# Nanobody variants against an Aha1-like domain

A helical tryptophan, lying beside a glycine in a hydrophobic pocket, marks this site on the Activator of Hsp90 ATPase homologue 1/2-like C-terminal domain-containing protein from Roseobacteraceae. All structures and binding outcomes described here were computed, not measured.

Target sequence: MTDTIIQKSIYLRATKAEVWDYLTKPDKLAIWFHKPKVALADGQDYAMFGTESGDKLMWGKVNEARPHDYLEYTFTIAPMGDATSTVKWTLEDVAGGTRLSLEHSGLPQGADAFGLTLALDKGWDEHLGRMRSDVHAE

Starting nanobody: EVQLLESGGGEVQPGGSLRLSCAASGFTVGDYAMHWYRQAPGKQREWVSTIWGEGETLYAESVKGRFTISRDNAKNTLYLQMSSLRAEDTAVYYCARSRNLLFADIVWGQGTLVTVKP

A model of the two together, with the target as the first chain:
């Protein structure tokens, strides 16, 4: 039985520095995902909040931030209870832009968790689509 | 205009039951992830339960086995059936809608108060 890991890659007409801002800066994250109080930084706890409501929606700790290359943080949303997961972002130069890759691991496993897997899989597609649309509108 | 209006809150004795309703307008509840949250006095709002997809449900561990989330797509209404209520369940209960389980475009209702008397 293969472990359940969500993996996505998208291509962005932007530099790695510009893409990094979308992953770490509050005003950029608010566009496609959710807003932290301060930029995500290596070794720091973080939480992201609803732009209008201000409610804490997700939280964790940044395990590693290598500017413009790699961002890894633990990730908890309320439906996961006390369980944490891990989100990893990798940025790679390609001709004409950046390839941004996501890995979301540490998810509940097994057939009983498949509905959650489908929902997160779809959710990441929707949020990555928003990021891509905003990057390319600029 | 998207609106969520909660009702059904009130006072109950420990061990009692209540059913909360959330009337939705401006969208179809079956097309979204629908949530219940609650906020006890002086505390942060906390997640209670979610229903999405074809009726998949998730519950906070503290309410599992006691609360049941459901929806009626014909009435465009979300429900929370609460049983075996405890003092720790006292809170304002909020209905919320999001486009996905990563909380895209979340919208909150105004809340309904549930008080479990000692």
């Amino acid at each position: 039985m293969t472990d359940t890991i969500i993996q996505k890659s998208i291509y962005l007409r932007a530099t790695k520095a510009e893409v990094w801002d979308y992953l770490t800066k509050p005003d950029k994250l608010a566009i496609w995902f959710h807003k932290p109080k301060v930029a995500l930084a290596d070794g720091q706890d973080y939480a992201m909040f609803g732009t209008e409501s201000g409610d804490k929606l997700m939280w964790g700790k940044v395990n590693e931030a290598r500017p413009h290359d790699y961002l890894e943080y633990t990730f908890t949303i309320a439906p996961m209870g006390d369980a944490t997961s891990t989100v990893k972002w990798t940025l790679e130069d390609v001709a004409g832009g950046t390839r941004l890759s996501l890995e979301h691991s540490g998810l509940p496993q097994g057939a009983d968790a498949f509905g959650l897997t489908l929902a997160l899989d779809k959710g990441w597609d929707e949020h990555l689509g928003r990021m891509r649309s905003d990057v390319h509108a600029e | 205009e998207v609106q969520l209006l909660e009702s059904g809150g009130g006072e109950v004795q420990p061990g009692g039951s209540l059913r909360l309703s959330c009337a939705a307008s401006g969208f179809t509840v079956g097309d979204y992830a629908m949530h219940w949250y609650r906020q006890a006095p002086g505390k942060q709002r906390e997640w209670v339960s979610t229903i999405w997809g074809e009726g998949e449900t998730l519950y906070a561990e503290s309410v599992k086995g006691r609360f049941t989330i459901s929806r009626d797509n014909a009435k465009n209404t979300l429900y929370l059936q609460m049983s075996s209520l405890r003092a720790e369940d006292t809170a304002v209960y909020y209905c919320a809608r999001s486009r996905n389980l990563l909380f895209a475009d979340i919208v909150w209702g105004q809340g309904t108060l549930v008080t479990v008397k000692p």

Numbering runs sequentially along each chain and follows no antibody scheme. In the starting model, the binder's CDR3 placed L102 against target W124 and G123, while CDR2 and framework residues covered the surrounding surface. Each variant was built on and compared with the reference, meaning the best design up to that point. All substitutions were in the binder.

Variant 1. A104S added a hydroxyl to a CDR3 alanine that grazed target H34, H127 and R130. Per the model, it probably lowered affinity, and the alanine stayed. The serine formed a hydrogen bond to target R130, which may not have repaid the cost of stripping water from the hydroxyl.

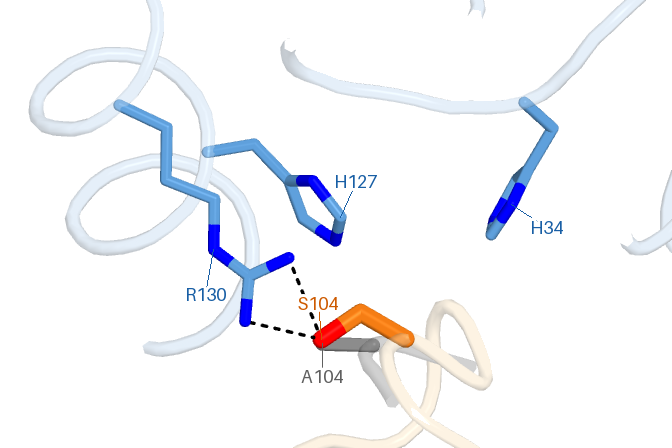
A104S, with the old side chain in gray, the new one in orange and target H34, H127 and R130 in blue. Here and below, any dashes link polar atoms that lie close in one sampled model; the description keeps to bonds found in a majority of the models.

Variant 2. R99E/F103W changed CDR3, where R99 sat near the like-charged target R130 and F103 rested on target L57, I77 and P79. Engineered into the reference, the pair loosened predicted binding and was dropped. E99 gained no salt bridge, W103 lost target L57, and binder R45 lost its salt bridge to target D55. The larger ring may have shifted the binder, though the two effects could not be separated.

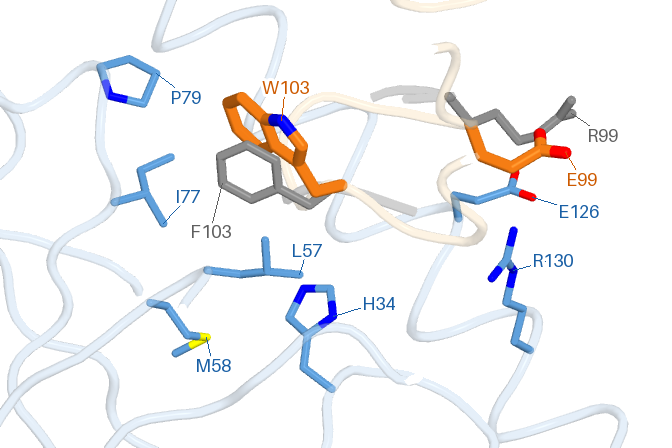
R99E/F103W with target L57, I77, P79, E126 and R130.

Variant 3. L58V/L102H replaced a CDR2 leucine touching target P79 and the CDR3 leucine enclosed by target F33, F75, L120, G123, W124 and H127. Introduced together, they severely compromised computed affinity, and neither was kept. The model could not place the binder reliably. A polar imidazole plausibly suited the greasy pocket poorly, but the shorter valine may also have contributed.

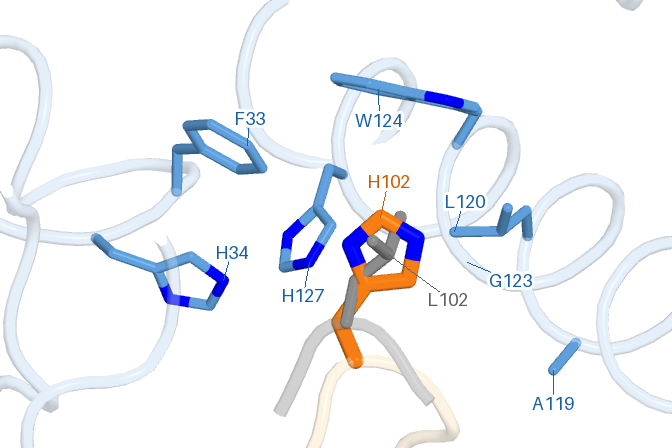
L102H among target F33, L120, G123, W124 and H127.

Variant 4. L102I exchanged that same pocket leucine for its isomer. By the model's estimate, affinity probably fell sharply, so leucine remained. Isoleucine kept the backbone hydrogen bond to target H34 and reached I77, but lost target F33 and L120. With hydrophobicity nearly unchanged, branching at the beta carbon probably gave the side chain an unsuitable shape.

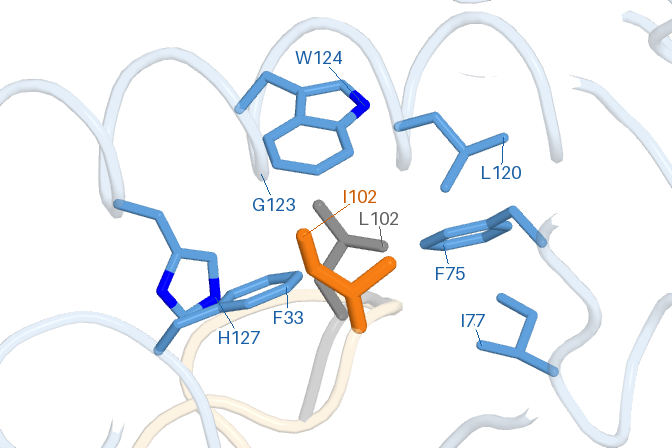
L102I among target F33, F75, I77, L120 and W124.

Variant 5. L101I/F103P altered the CDR3 residues flanking the pocket leucine: L101 touched target A119, and F103 covered target L57, I77 and P79. Built into the reference, they greatly loosened modelled binding and were discarded. No dependable complex emerged. Proline removes the aromatic ring and restricts the backbone, which could have distorted the loop, although its effect was not isolated.

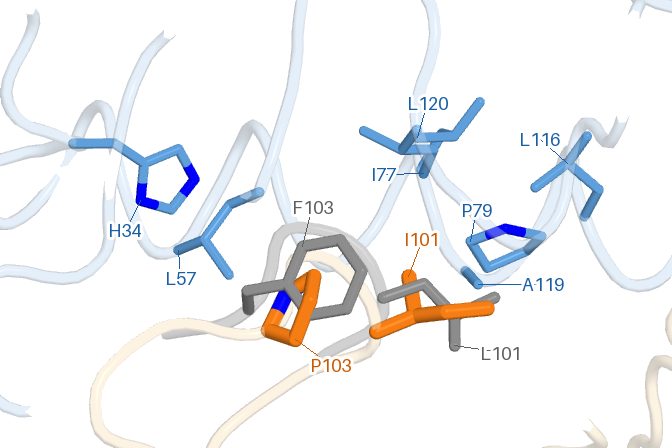
L101I/F103P with target L57, I77, P79 and A119.

Variant 6. D105N neutralized the CDR3 aspartate that formed a salt bridge with target R130. The resulting affinity was predicted to be compromised, and the aspartate was retained. Asparagine made no lasting contact with the target. Since the two side chains are almost the same size, the missing charge was the likely cause.

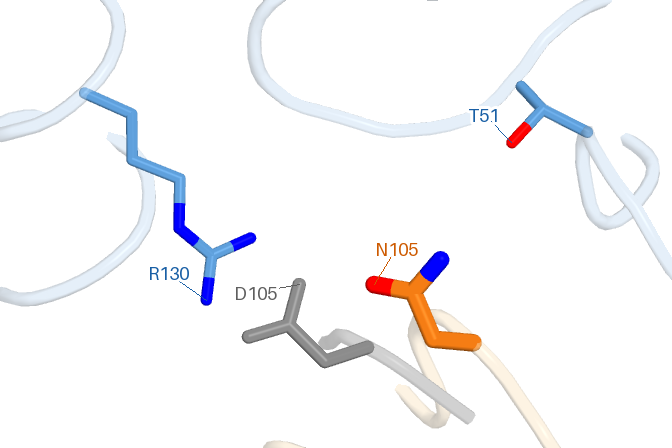
D105N near target T51 and R130.

Variant 7. L102Q/A104Y put an amide in place of the pocket leucine and enlarged the alanine bordering target H34, H127 and R130. According to the model, the pair probably cut affinity steeply, and the reference stood. Q102 kept much of the pocket and hydrogen-bonded to target H127. Y104 spread over target W32, F33, H34, H127 and R130, while binder D105 lost its salt bridge. Burying a polar group, breaking that bridge, or both may have outweighed the added contact.

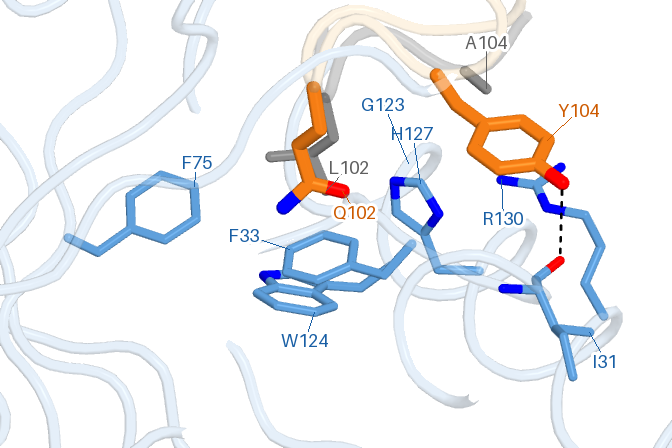
L102Q/A104Y with target F33, F75, W124, H127 and R130.

Variant 8. W52L/N100K replaced a CDR2 tryptophan lying on target L116 and A119, and a CDR3 asparagine that touched target G123 and hydrogen-bonded to E126 and H127. In the reference background, they loosened predicted binding and were not carried forward. L52 met target G115 and A119, and binder E54 gained a salt bridge to target K122. K100 merely leaned on that same lysine, so the loss of the asparagine's hydrogen bonds was one possible explanation.

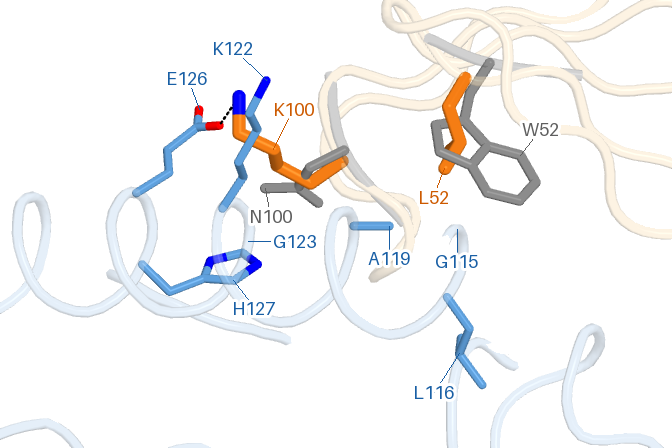
W52L/N100K with target L116, A119, K122, E126 and H127.

Variant 9. N100S/D105P changed the CDR3 residues that made polar links to target E126, H127 and R130. Placed in the binder, the pair gave a much weaker computed affinity and was set aside. Both new side chains only brushed the target, and binder F103 moved from target L57 and I77 to E126 and H127. This suggested a rearranged loop as well as lost polar anchors.

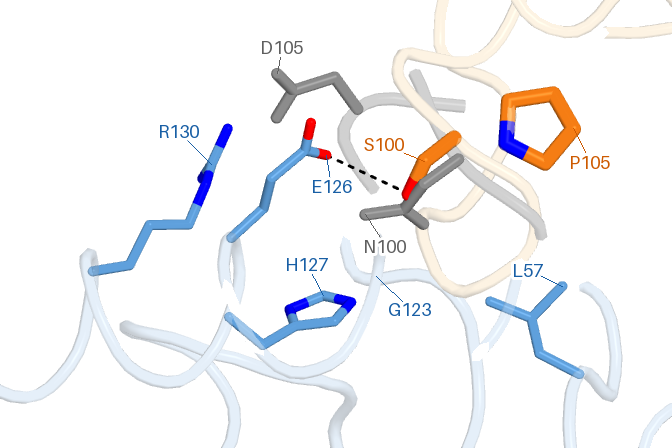
N100S/D105P with target L57, E126, H127 and R130.

Variant 10. L102F put an aromatic ring in place of the leucine surrounded by target F33, F75, L120, G123, W124 and H127. Per the model, it probably boosted affinity, and this variant became the reference. Phenylalanine kept those contacts and the backbone hydrogen bond to target H34, and also reached target M58 and I77. It seemed to fill space that leucine had left empty, without bringing a polar atom into an aromatic-lined pocket.

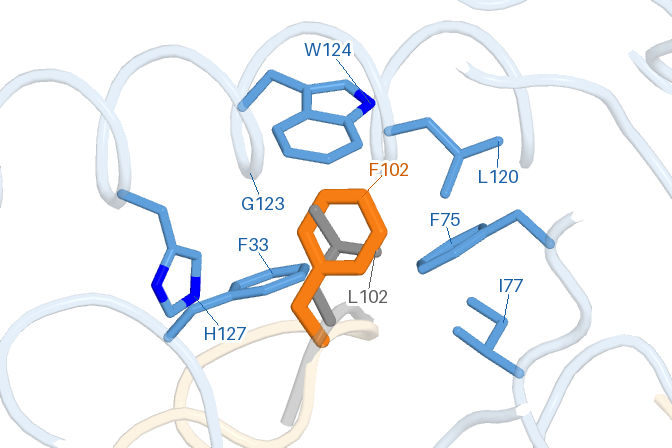
L102F among target F33, F75, I77, L120 and W124.

Variant 11. T50E placed an acid at a CDR2 threonine that only skimmed target P79. Engineered into the new reference, it loosened modelled binding considerably, so threonine stayed. Glutamate made equally little contact, and binder F102 lost target M58. The contacts did not explain so large a drop, though an unpaired charge near a nonpolar surface could have been costly.

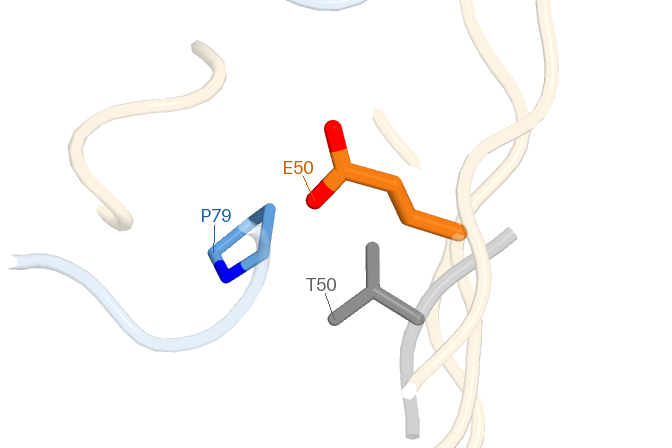
T50E beside target P79.

Variant 12. F103W, now on its own, enlarged the CDR3 ring that lay on target L57 and P79 in this reference. Its predicted affinity was badly compromised, and phenylalanine was kept. Tryptophan touched the same residues, while binder F102 lost target M58. The extra bulk may have disturbed its neighbor's seating, but the contact changes were small for such a penalty.

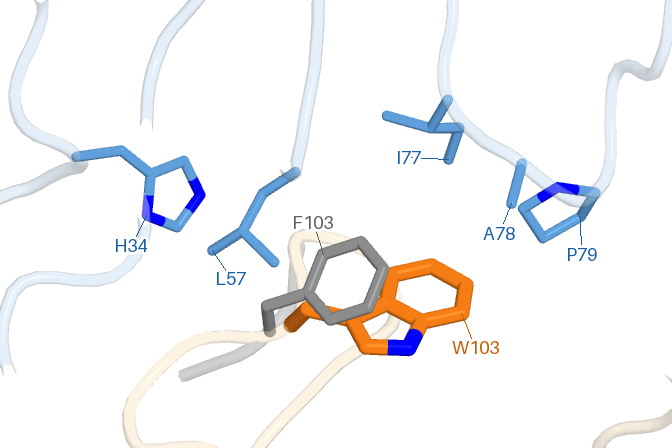
F103W with target L57, I77, A78 and P79.

Variant 13. L58W/F102E enlarged the CDR2 leucine on target P79 and replaced the pocket phenylalanine with an acid. The model indicated a probable large loss of affinity, and both were discarded. W58 added target L116, but E102 retained only target H34 and H127, and binder D105 lost its salt bridge. Giving up the hydrophobic pocket was the likelier cause, although tryptophan was not tested alone.

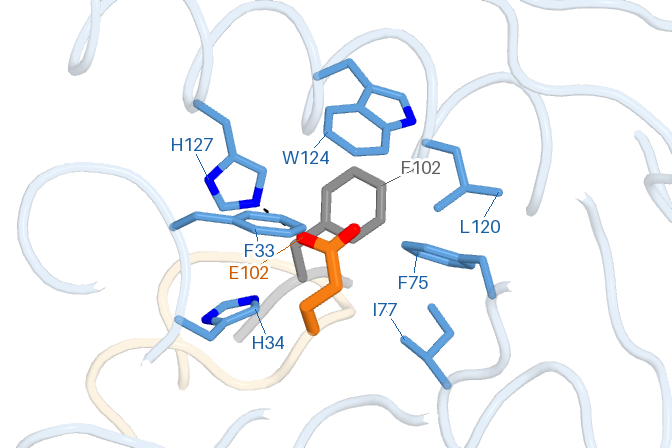
F102E with target F33, H34, F75, W124 and H127.

Variant 14. H35L/W52M changed a CDR1 histidine with no persistent target contact and the CDR2 tryptophan on target L116 and A119. Added to the reference, they greatly loosened computed binding and were dropped. L35 also stayed off the target, M52 kept only target A119, and binder F102 lost target M58, although binder E54 paired with target K122. The histidine may have supported the binding loops indirectly, but this pair could not establish that.

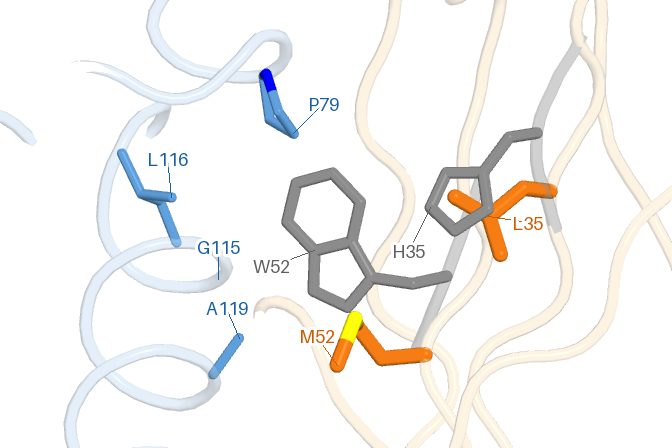
H35L/W52M with target P79, G115, L116 and A119.

Variant 15. F102Y added a hydroxyl to the ring nestled among target F33, M58, F75, W124 and their neighbors. Introduced into the binder, it gave a far poorer predicted affinity, and phenylalanine remained. No trustworthy binding orientation was found. Presumably the pocket offered the hydroxyl too little room or no hydrogen-bonding partner.

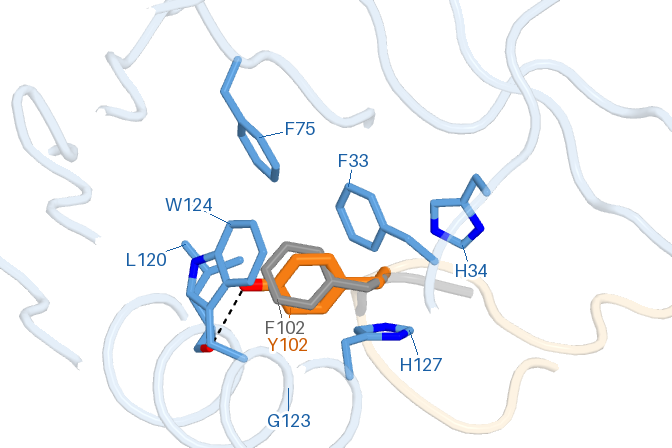
F102Y among target F33, F75, L120, W124 and H127.

Variant 16. L58Y placed a phenolic ring at the CDR2 leucine touching target P79. In the model it probably raised affinity, and it joined F102 in the reference. Tyrosine still contacted only target P79, so no new partner explained the gain. Aromatic faces often stack well on proline, which may have made the existing contact more favorable.

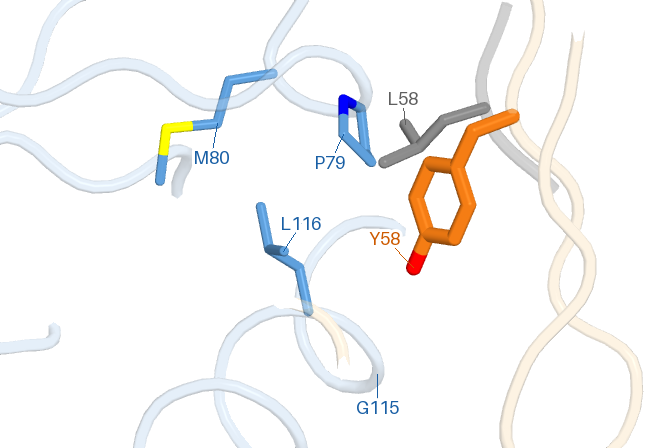
L58Y with target P79, M80, G115 and L116.

Variant 17. N100F put a hydrophobic ring at the CDR3 asparagine hydrogen-bonded to target E126 and H127. Built into the reference, it was predicted to loosen binding drastically and was not kept. The binder's position became uncertain. Phenylalanine cannot make those hydrogen bonds and may have crowded the target helix, consistent with the losses in the pairs containing lysine or serine here.

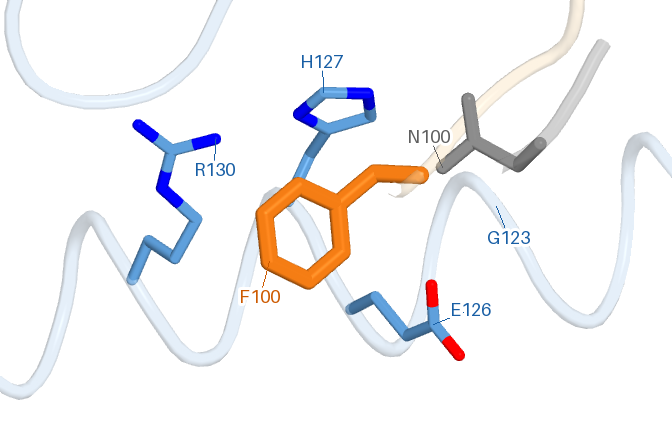
N100F near target G123, E126, H127 and R130.

Variant 18. W52L/I106L shrank the CDR2 tryptophan, by now resting only on target A119, and changed a CDR3 isoleucine that had no stable target contact. Together they gave an improved computed affinity, and both were kept. L52 scarcely reached target A119, whereas L106 settled against target L57. Binder E54 formed a salt bridge with target K122, and binder Y58 contacted target L116 and hydrogen-bonded to its backbone. A smaller residue at 52 may have let its neighbors approach, but the same bridge had appeared in variants 8 and 14, and neither substitution could be credited alone.

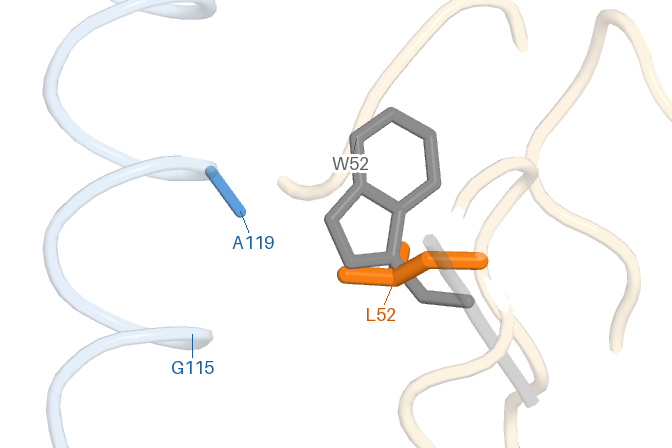
W52L beside target G115 and A119.

The best design was variant 18, carrying W52L/L58Y/L102F/I106L. It ranked far above the starting nanobody, and its interface was predicted with confidence.

Final sequence: EVQLLESGGGEVQPGGSLRLSCAASGFTVGDYAMHWYRQAPGKQREWVSTILGEGETYYAESVKGRFTISRDNAKNTLYLQMSSLRAEDTAVYYCARSRNLFFADLVWGQGTLVTVKP

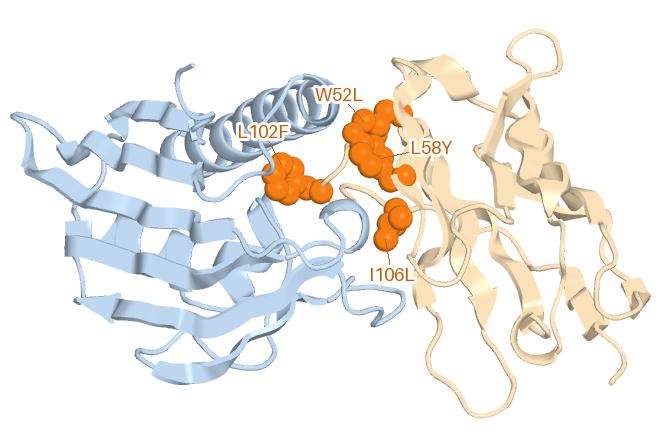
The final complex, with the target in pale blue, the binder in pale orange and the side chains that differ from the start as orange spheres.

Above all, the predictions favored a well-fitted nonpolar side chain at binder position 102, in the pocket formed by target F33, M58, F75, L120, G123, W124 and H127. Phenylalanine did best and leucine came next. Isoleucine and tyrosine each fared far worse, as did every pair containing a polar or charged residue there. Beside the pocket, the models preferred phenylalanine to tryptophan at binder 103 and tyrosine to leucine at binder 58, with both rings meeting target P79. Binder W47, L101 and L106 completed the hydrophobic surface, although the leucines at 52 and 106 were supported only as a pair.

At the rim, the predictions favored asparagine at binder 100 for hydrogen bonding to target H127, and a negative charge at binder 105 facing target R130. Salt bridges from binder R45 and E54 to target D55 and K122, respectively, were present but never tested directly. The models argued against serine at binder 104, an acid at 50 and, less certainly, proline within CDR3. Added contacts at the edge generally did not rescue a variant that gave up the pocket fit or these polar anchors.